The target is Plasmid stabilization protein, from the Parcubacteria group.

Target sequence: MRRLLTTPRFDRRLETFLKRHPELTATVHRAMTVLTGERYPANFRTHKLGGILKGCLGASISFEYRIVFVLSPGTICFIDIGTHDEVYR

Parent sequence at the outset, a 92-residue minibinder: SEEELIEVLSQAVLDAEEVQKEVARLFFPLWLRVAAHGEVKSKRFKNLLKELKKAIKKAEKKAKSKELKKKVKKLQKQAKKVEKLAKEVENQ

Structure prediction before any mutation:
Amino acid sequence: MRRLLTTPRFDRRLETFLKRHPELTATVHRAMTVLTGERYPANFRTHKLGGILKGCLGASISFEYRIVFVLSPGTICFIDIGTHDEVYR
Amino acid sequence: SEEELIEVLSQAVLDAEEVQKEVARLFFPLWLRVAAHGEVKSKRFKNLLKELKKAIKKAEKKAKSKELKKKVKKLQKQAKKVEKLAKEVENQ
Repeated sequence: MRRLLTTPRFDRRLETFLKRHPELTATVHRAMTVLTGERYPANFRTHKLGGILKGCLGASISFEYRIVFVLSPGTICFIDIGTHDEVYR
Repeated sequence: SEEELIEVLSQAVLDAEEVQKEVARLFFPLWLRVAAHGEVKSKRFKNLLKELKKAIKKAEKKAKSKELKKKVKKLQKQAKKVEKLAKEVENQ
């Protein structure tokens, strides 16, 4: 089980995201719990990100929305959540 | 213990989703503050608990069926347990 960390940016972006999309609350909670655990189910489509997000991983929490995180030894740090365009800006 | 608090909060997010999304949305940041930051003392944490209690009371007033009333009562117990555990963690 990894240590769960977040950035101040993620905390703010998540709060806004859940206010706009309250129906996704359980989906986001499950995604964060699973990604903190160990294995990445195929339906999250976890992949390396490029460009300004080089060094980060992205996982699909729905068709439209991504969660962005960084893995280190024994830790996962959540960086951002939103659409593809929102997380790449 | 902090671990028990995190587990109660995590389960409460799932249980609340079955009842009312607004309640689940309030349990979630409480879970995150403890799980990611060990946060039980802050004004923000305590304010979230107050908002959670209000949301559960509102859900109780709207509950029409015996099944839904039972689920809301469980959420009330979980919120009380969260408050108790948070005070225990704060006082360590």

The structures and the changes in binding described here are a computational model's predictions, not observations.

Round 1 takes E17, on helix 1 of the binder, and makes the swap E17Q. The side chain keeps its size but loses its negative charge. Does that help or hurt?

Prediction: E17Q is expected to help, scoring plainly above the parent sequence. E17 rests against A26 of the target. Q17 keeps that contact and adds H-bonds from its side chain to the target's backbone at P22, T25 and A26. A neutral amide probably suits this stretch of backbone better than a carboxylate does. Q17 now belongs to the parent sequence, against which the next swap is judged.

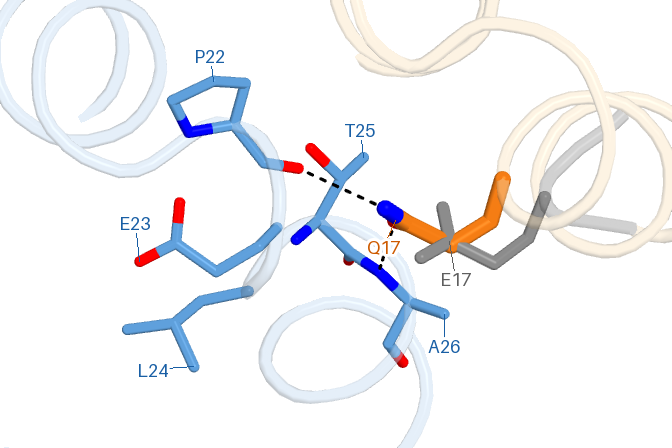
Close-up of E17Q, with the old side chain gray, the new one orange and target residues P22, E23, L24, T25 and A26 blue. The close-ups each come from a single predicted structure, whose polar contacts are dashed; some don't hold up in repeat predictions, and the text doesn't count them.

Round 2 turns to R25, on helix 2 of the binder. The swap is R25E, which replaces a long positive side chain with a shorter negative one. What happens to the score?

Prediction: it falls plainly below the parent sequence. R25 lies along the target's L18 and K19, while E25 touches P22 instead. Nearby, binder Q17 loses its H-bonds to the backbone of P22 and A26, and K21 loses its contact with P22. Binder L14 gains a contact with H29, which does not make up the difference. A likely reason is that the shorter side chain covers less of the target. R25 stays.

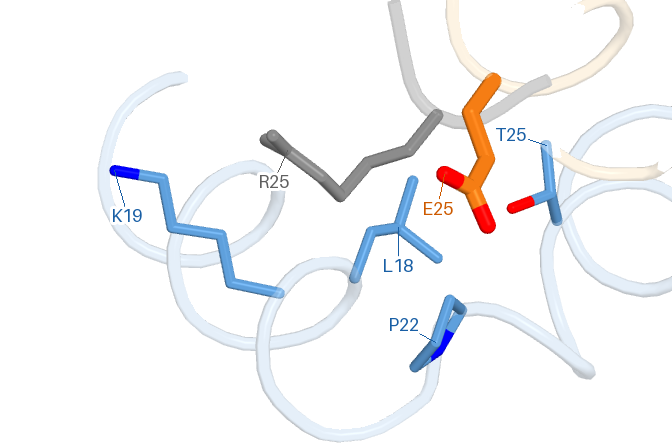
Close-up of R25E, with target residues L18, K19, P22 and T25 drawn.

Round 3 trims a small residue to the smallest one: A35G, in helix 2 of the binder. Is losing a single methyl group enough to matter?

Prediction: yes, A35G is expected to hurt, by a plain margin. The contacts don't show why. Both A35 and G35 only graze L4 of the target, and binder L14 even picks up a contact with H29. Glycine is known to make helices more flexible, so the cost may lie in the binder's own helix. The parent sequence keeps A35.

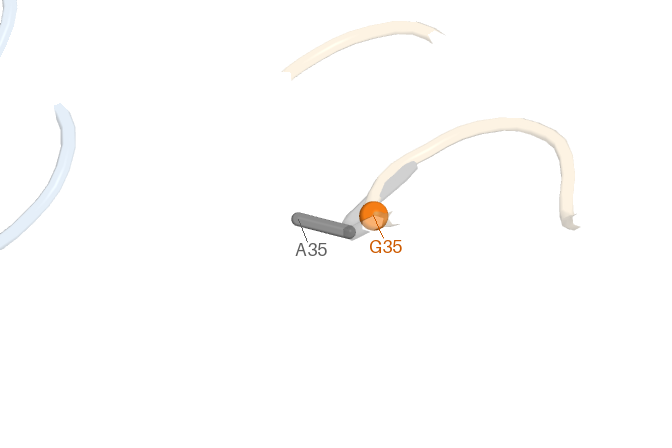
Close-up of A35G, where no target residue is close enough to be drawn.

Round 4 moves one residue along helix 2 and puts a bulky, polar ring in place of a methyl group: A36H. Can this position take it?

Prediction: A36H scores far below the parent sequence. A36 sits against the target's L4. H36 reaches the backbone of L4 with an H-bond and also touches L5, and Q17 gains an H-bond to the backbone of E23. The neighbors pay, however: W31 loses M32, R33 loses its salt bridge with D11, and H37 loses its H-bond to T6. The larger ring probably disturbs the contacts around it. A36 remains.

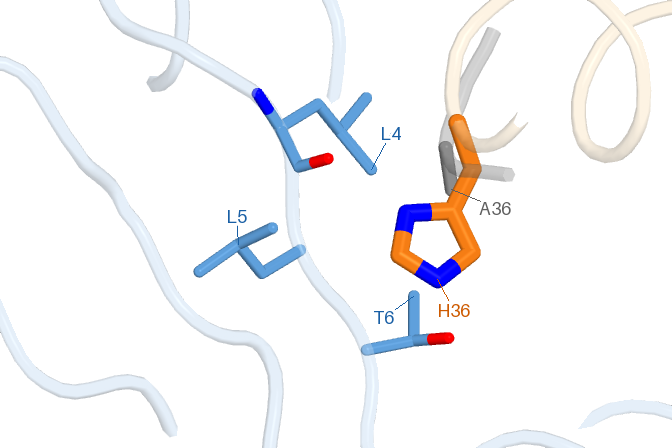
Close-up of A36H, with target residues L4, L5 and T6 drawn.

Round 5 goes back to helix 1 of the binder, where L14N replaces a greasy side chain with a polar one of similar size. Better, worse or level?

Prediction: better, by a plain margin. The contacts barely register the swap, since binder L14 and N14 both make only light contact with the target's A26 and H29. One possible reading is that a side chain this loosely covered does well to be polar. N14 joins Q17 in the parent sequence.

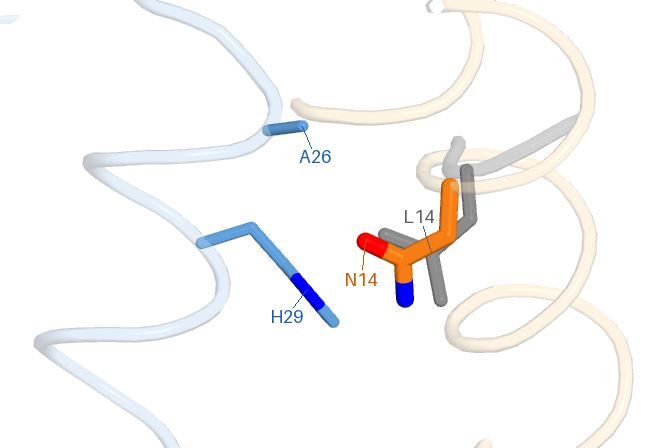
Close-up of L14N, with target residues A26 and H29 drawn.

Round 6 tries S10M, near the start of helix 1 in the binder. A small polar residue becomes a long, greasy one. Where does the score go?

Prediction: far below the parent sequence. S10 makes an H-bond to H29 of the target, whereas M10 only brushes against it. Q17 also loses its H-bonds to the backbone of P22, T25 and A26. New contacts appear elsewhere, from binder P29 to E15 and from L32 to T6 and F10, without rescuing the score. Methionine's side chain cannot replace the lost H-bond, which probably accounts for part of the drop. S10 stays.

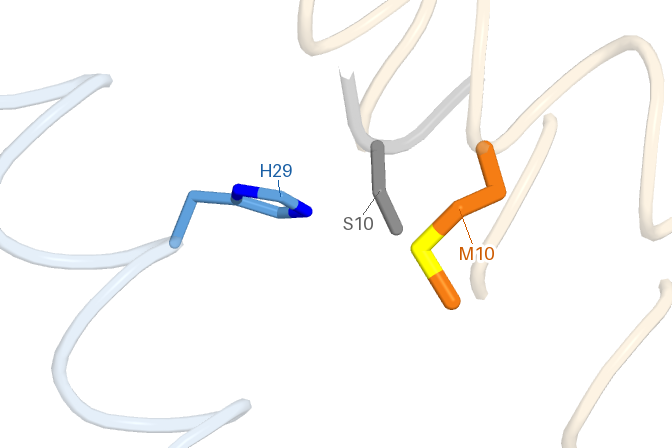
Close-up of S10M, with target residue H29 drawn.

Round 7 revisits position 14 on helix 1, this time with a large aromatic residue: N14F. Does bulk pay here?

Prediction: N14F is expected to hurt, plainly. N14 lies lightly against the target's A26 and H29. F14 gives up both for an equally light touch on R30, and Q17 loses its H-bond to the backbone of T25. With leucine and phenylalanine both scoring below asparagine, greasy side chains seem a poor match for this position. The parent sequence keeps N14.

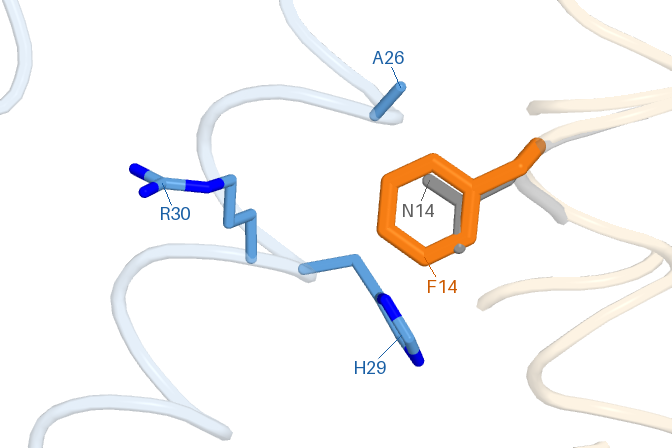
Close-up of N14F, with target residues A26, H29 and R30 drawn.

Round 8 replaces a proline within helix 2 of the binder with the largest aromatic residue: P29W. What does the model make of it?

Prediction: P29W scores plainly above the parent sequence. P29 has no lasting contact with the target, while W29 settles against L14 and E15 of the target. The price is R25's contact with K19. The gain may come from the added apolar surface or from removing a proline, a residue that fits poorly inside helices, and this swap alone cannot separate the two. W29 is carried forward with Q17 and N14.

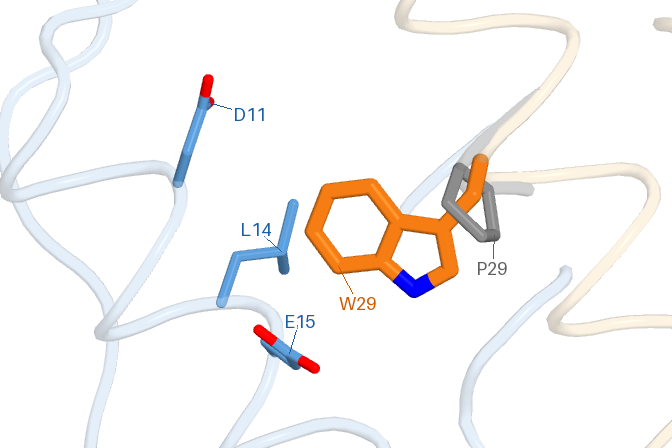
Close-up of P29W, with target residues D11, L14 and E15 drawn.

Round 9 tests W31, also on helix 2 of the binder, with a smaller aromatic residue: W31F. Is any aromatic ring good enough?

Prediction: apparently not, as W31F is expected to hurt by a plain margin. W31 spans L4, H29 and M32 of the target, and F31 keeps only H29. The smaller ring probably covers too little of the surface. W31 stays in the parent sequence.

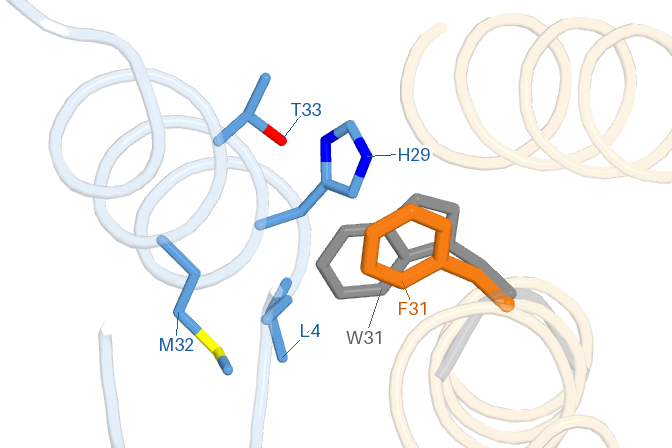
Close-up of W31F, with target residues L4, H29, M32 and T33 drawn.

Round 10 exchanges a greasy ring for a polar one on helix 2 of the binder: F28H. Does the ring's character matter?

Prediction: F28H scores plainly below the parent sequence. F28 touches L14, L18, T25, V28 and H29 of the target. H28 holds on to T25 and H29, and gains an H-bond to H29, but loses L14, L18 and V28. A polar ring is probably a weaker partner for those apolar side chains. F28 is kept.

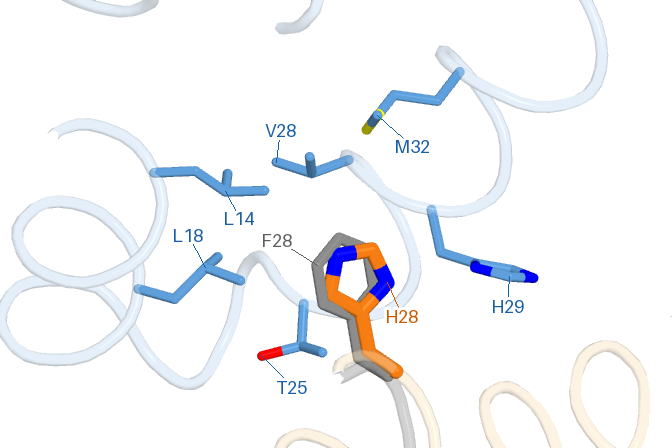
Close-up of F28H, with target residues L14, L18, T25, V28, H29 and M32 drawn.

Round 11 returns to position 31 and removes the aromatic ring altogether: W31L. How does leucine fare?

Prediction: W31L is expected to hurt badly, landing far below the parent sequence. L31 keeps H29 and loses L4 and M32, the same listed contacts that F31 loses. The contacts therefore do not explain why leucine falls further than phenylalanine, though its lack of an aromatic ring may contribute. W31 stays.

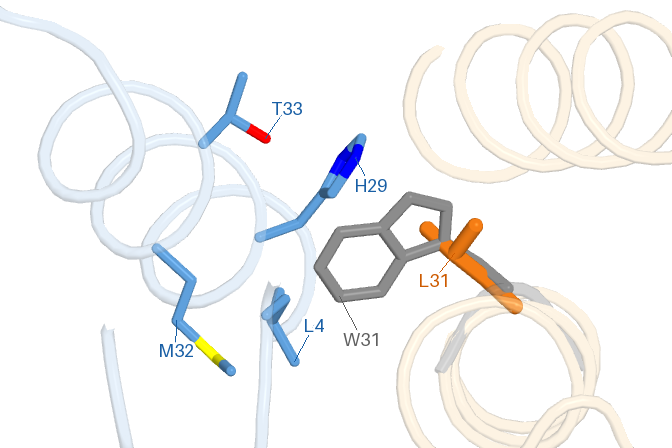
Close-up of W31L, with target residues L4, H29, M32 and T33 drawn.

Round 12 makes a modest cut on helix 2 of the binder: L32V, one greasy side chain for a slightly shorter one. How much can that change?

Prediction: a great deal, since L32V scores far below the parent sequence. L32 makes light contact with five target residues: L4, T6, D11, L14 and M32. V32 keeps only a light touch on D11. The shorter side chain probably cannot reach the rest. L32 remains in place.

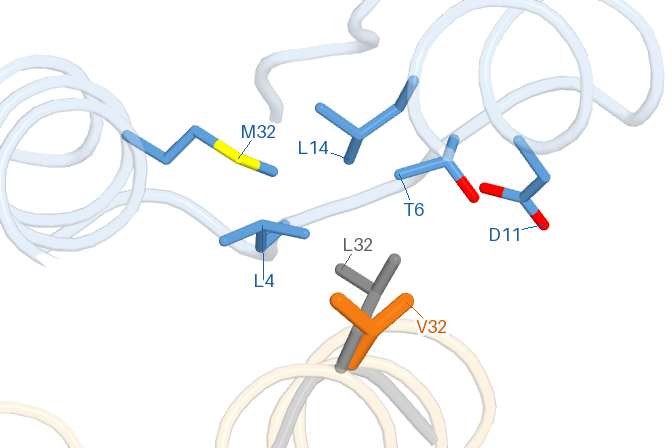
Close-up of L32V, with target residues L4, T6, D11, L14 and M32 drawn.

Round 13 asks how much of W29 is needed. The swap W29V leaves a small, greasy side chain at this position on helix 2.

Prediction: W29V comes out level with the parent sequence. W29 touches L14 and E15 of the target, and V29 keeps E15. R25 of the binder then forms a salt bridge with E15 and touches K19, although that brings two positive charges close together. The new R25 contacts may offset the lost tryptophan surface. With no gain to adopt, W29 stays.

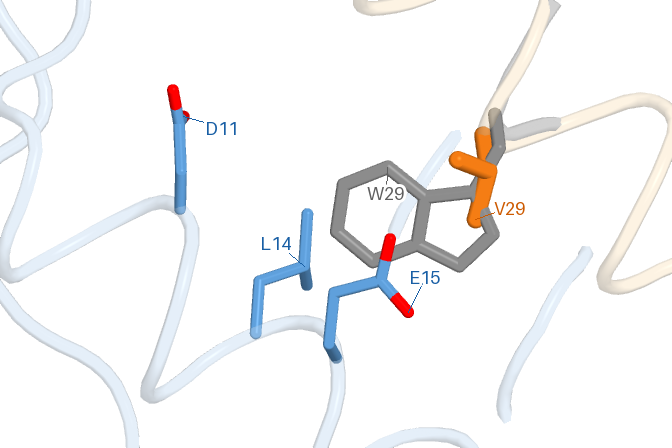
Close-up of W29V, with target residues D11, L14 and E15 drawn.

Round 14 goes back to position 28 on helix 2 with a greasy side chain that has no ring: F28M. Does it match phenylalanine?

Prediction: it does, with a score about equal to that of the parent sequence. M28 keeps T25, V28 and H29 of the target but loses L14 and L18. Since histidine hurts here and methionine does not, apolar character seems to matter more than an aromatic ring. F28 is retained.

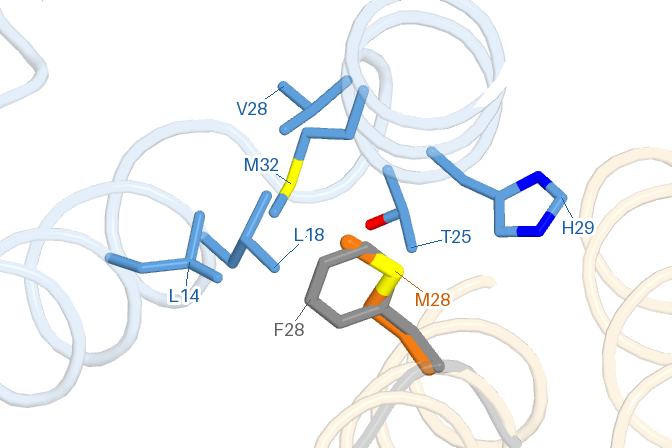
Close-up of F28M, with target residues L14, L18, T25, V28, H29 and M32 drawn.

Round 15 tries position 36 on helix 2 again, now with a compact, greasy residue: A36V. Is there room for it?

Prediction: A36V makes no real difference to the score. A36 lightly touches L4 and T6 of the target, while V36 sits more firmly against L4 and L5. Meanwhile H37 loses its H-bonds to T6 and D11. The added apolar contact may roughly balance that loss. A36 stays in the parent sequence.

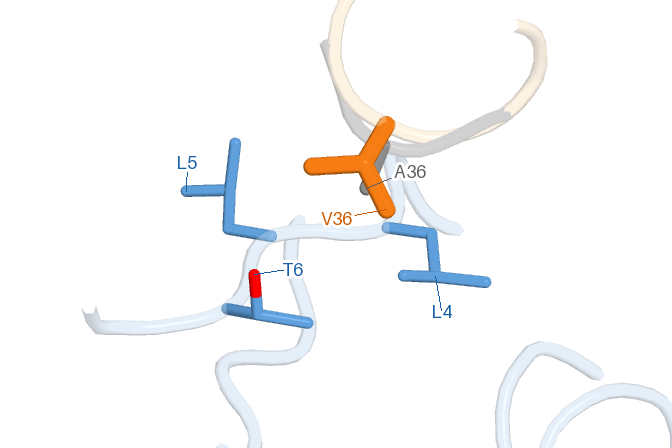
Close-up of A36V, with target residues L4, L5 and T6 drawn.

Round 16 gives position 10 on helix 1 a negative charge: S10D. Does aspartate do the work of serine?

Prediction: S10D is expected to hurt, by a plain margin. D10 keeps the H-bond to H29 of the target and even rests against it more fully, so the contacts do not explain the lower score. S10 is kept.

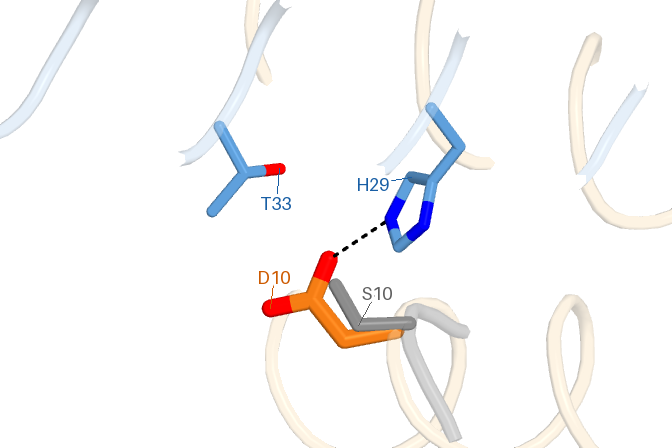
Close-up of S10D, with target residues H29 and T33 drawn.

Round 17 returns to position 17 on helix 1 and replaces the amide with a greasy ring: Q17F. Can packing stand in for polarity?

Prediction: Q17F scores plainly below the parent sequence. F17 touches E23 and A26 of the target, but the H-bonds to the backbone of P22, T25 and A26 are gone. Phenylalanine's side chain cannot form such bonds, which probably explains the loss. Q17 stays.

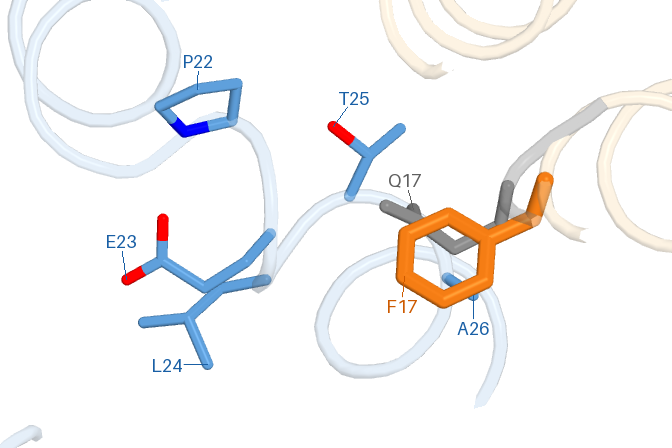
Close-up of Q17F, with target residues P22, E23, L24, T25 and A26 drawn.

The overall best is therefore the parent sequence as it stood after P29W, carrying E17Q, L14N and P29W. It is predicted to bind far better than the starting design.

Final sequence: SEEELIEVLSQAVNDAQEVQKEVARLFFWLWLRVAAHGEVKSKRFKNLLKELKKAIKKAEKKAKSKELKKKVKKLQKQAKKVEKLAKEVENQ

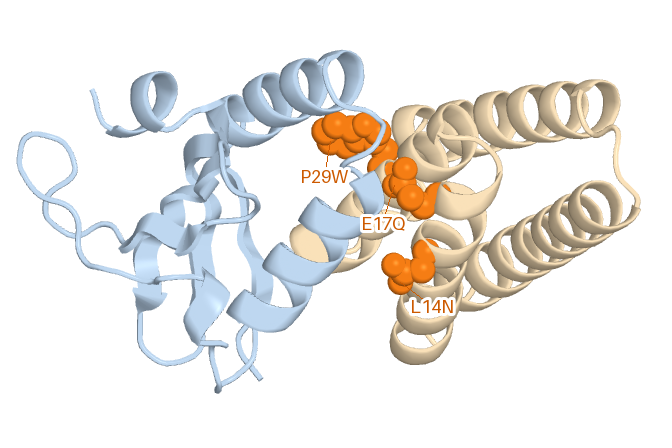
The whole final complex, with the target pale blue, the binder pale orange and the side chains that differ from the start shown as orange spheres.

What does this target want from a binder? The predictions favor a greasy center on helix 2, facing L4, L14, V28, H29 and M32 of the target. Position 31 wants tryptophan, and both smaller replacements hurt. Position 32 wants leucine's full length. Position 28 wants an apolar side chain, with phenylalanine and methionine level and histidine worse. At position 29, tryptophan and valine score alike and tryptophan beats proline, so avoiding proline may matter as much as adding bulk.

Helix 1 calls for more polarity. Position 17 favors a neutral side chain that can H-bond to the target's backbone around P22 to A26, since glutamate and phenylalanine both score lower. Position 14 favors asparagine over leucine or phenylalanine. Position 10 favors serine over methionine or aspartate, though keeping the H-bond to H29 is not sufficient by itself.

Around these, R25 is preferred to glutamate, and A35 to glycine. Position 36 tolerates valine but not histidine. R33's salt bridge with D11 and H37's H-bonds to T6 and D11 are part of the final modelled interface, but neither residue was swapped directly, so their worth is less certain. The predictions advise against shortening the central greasy side chains, reversing the charge at position 25, or placing greasy bulk at positions 10, 14 and 17.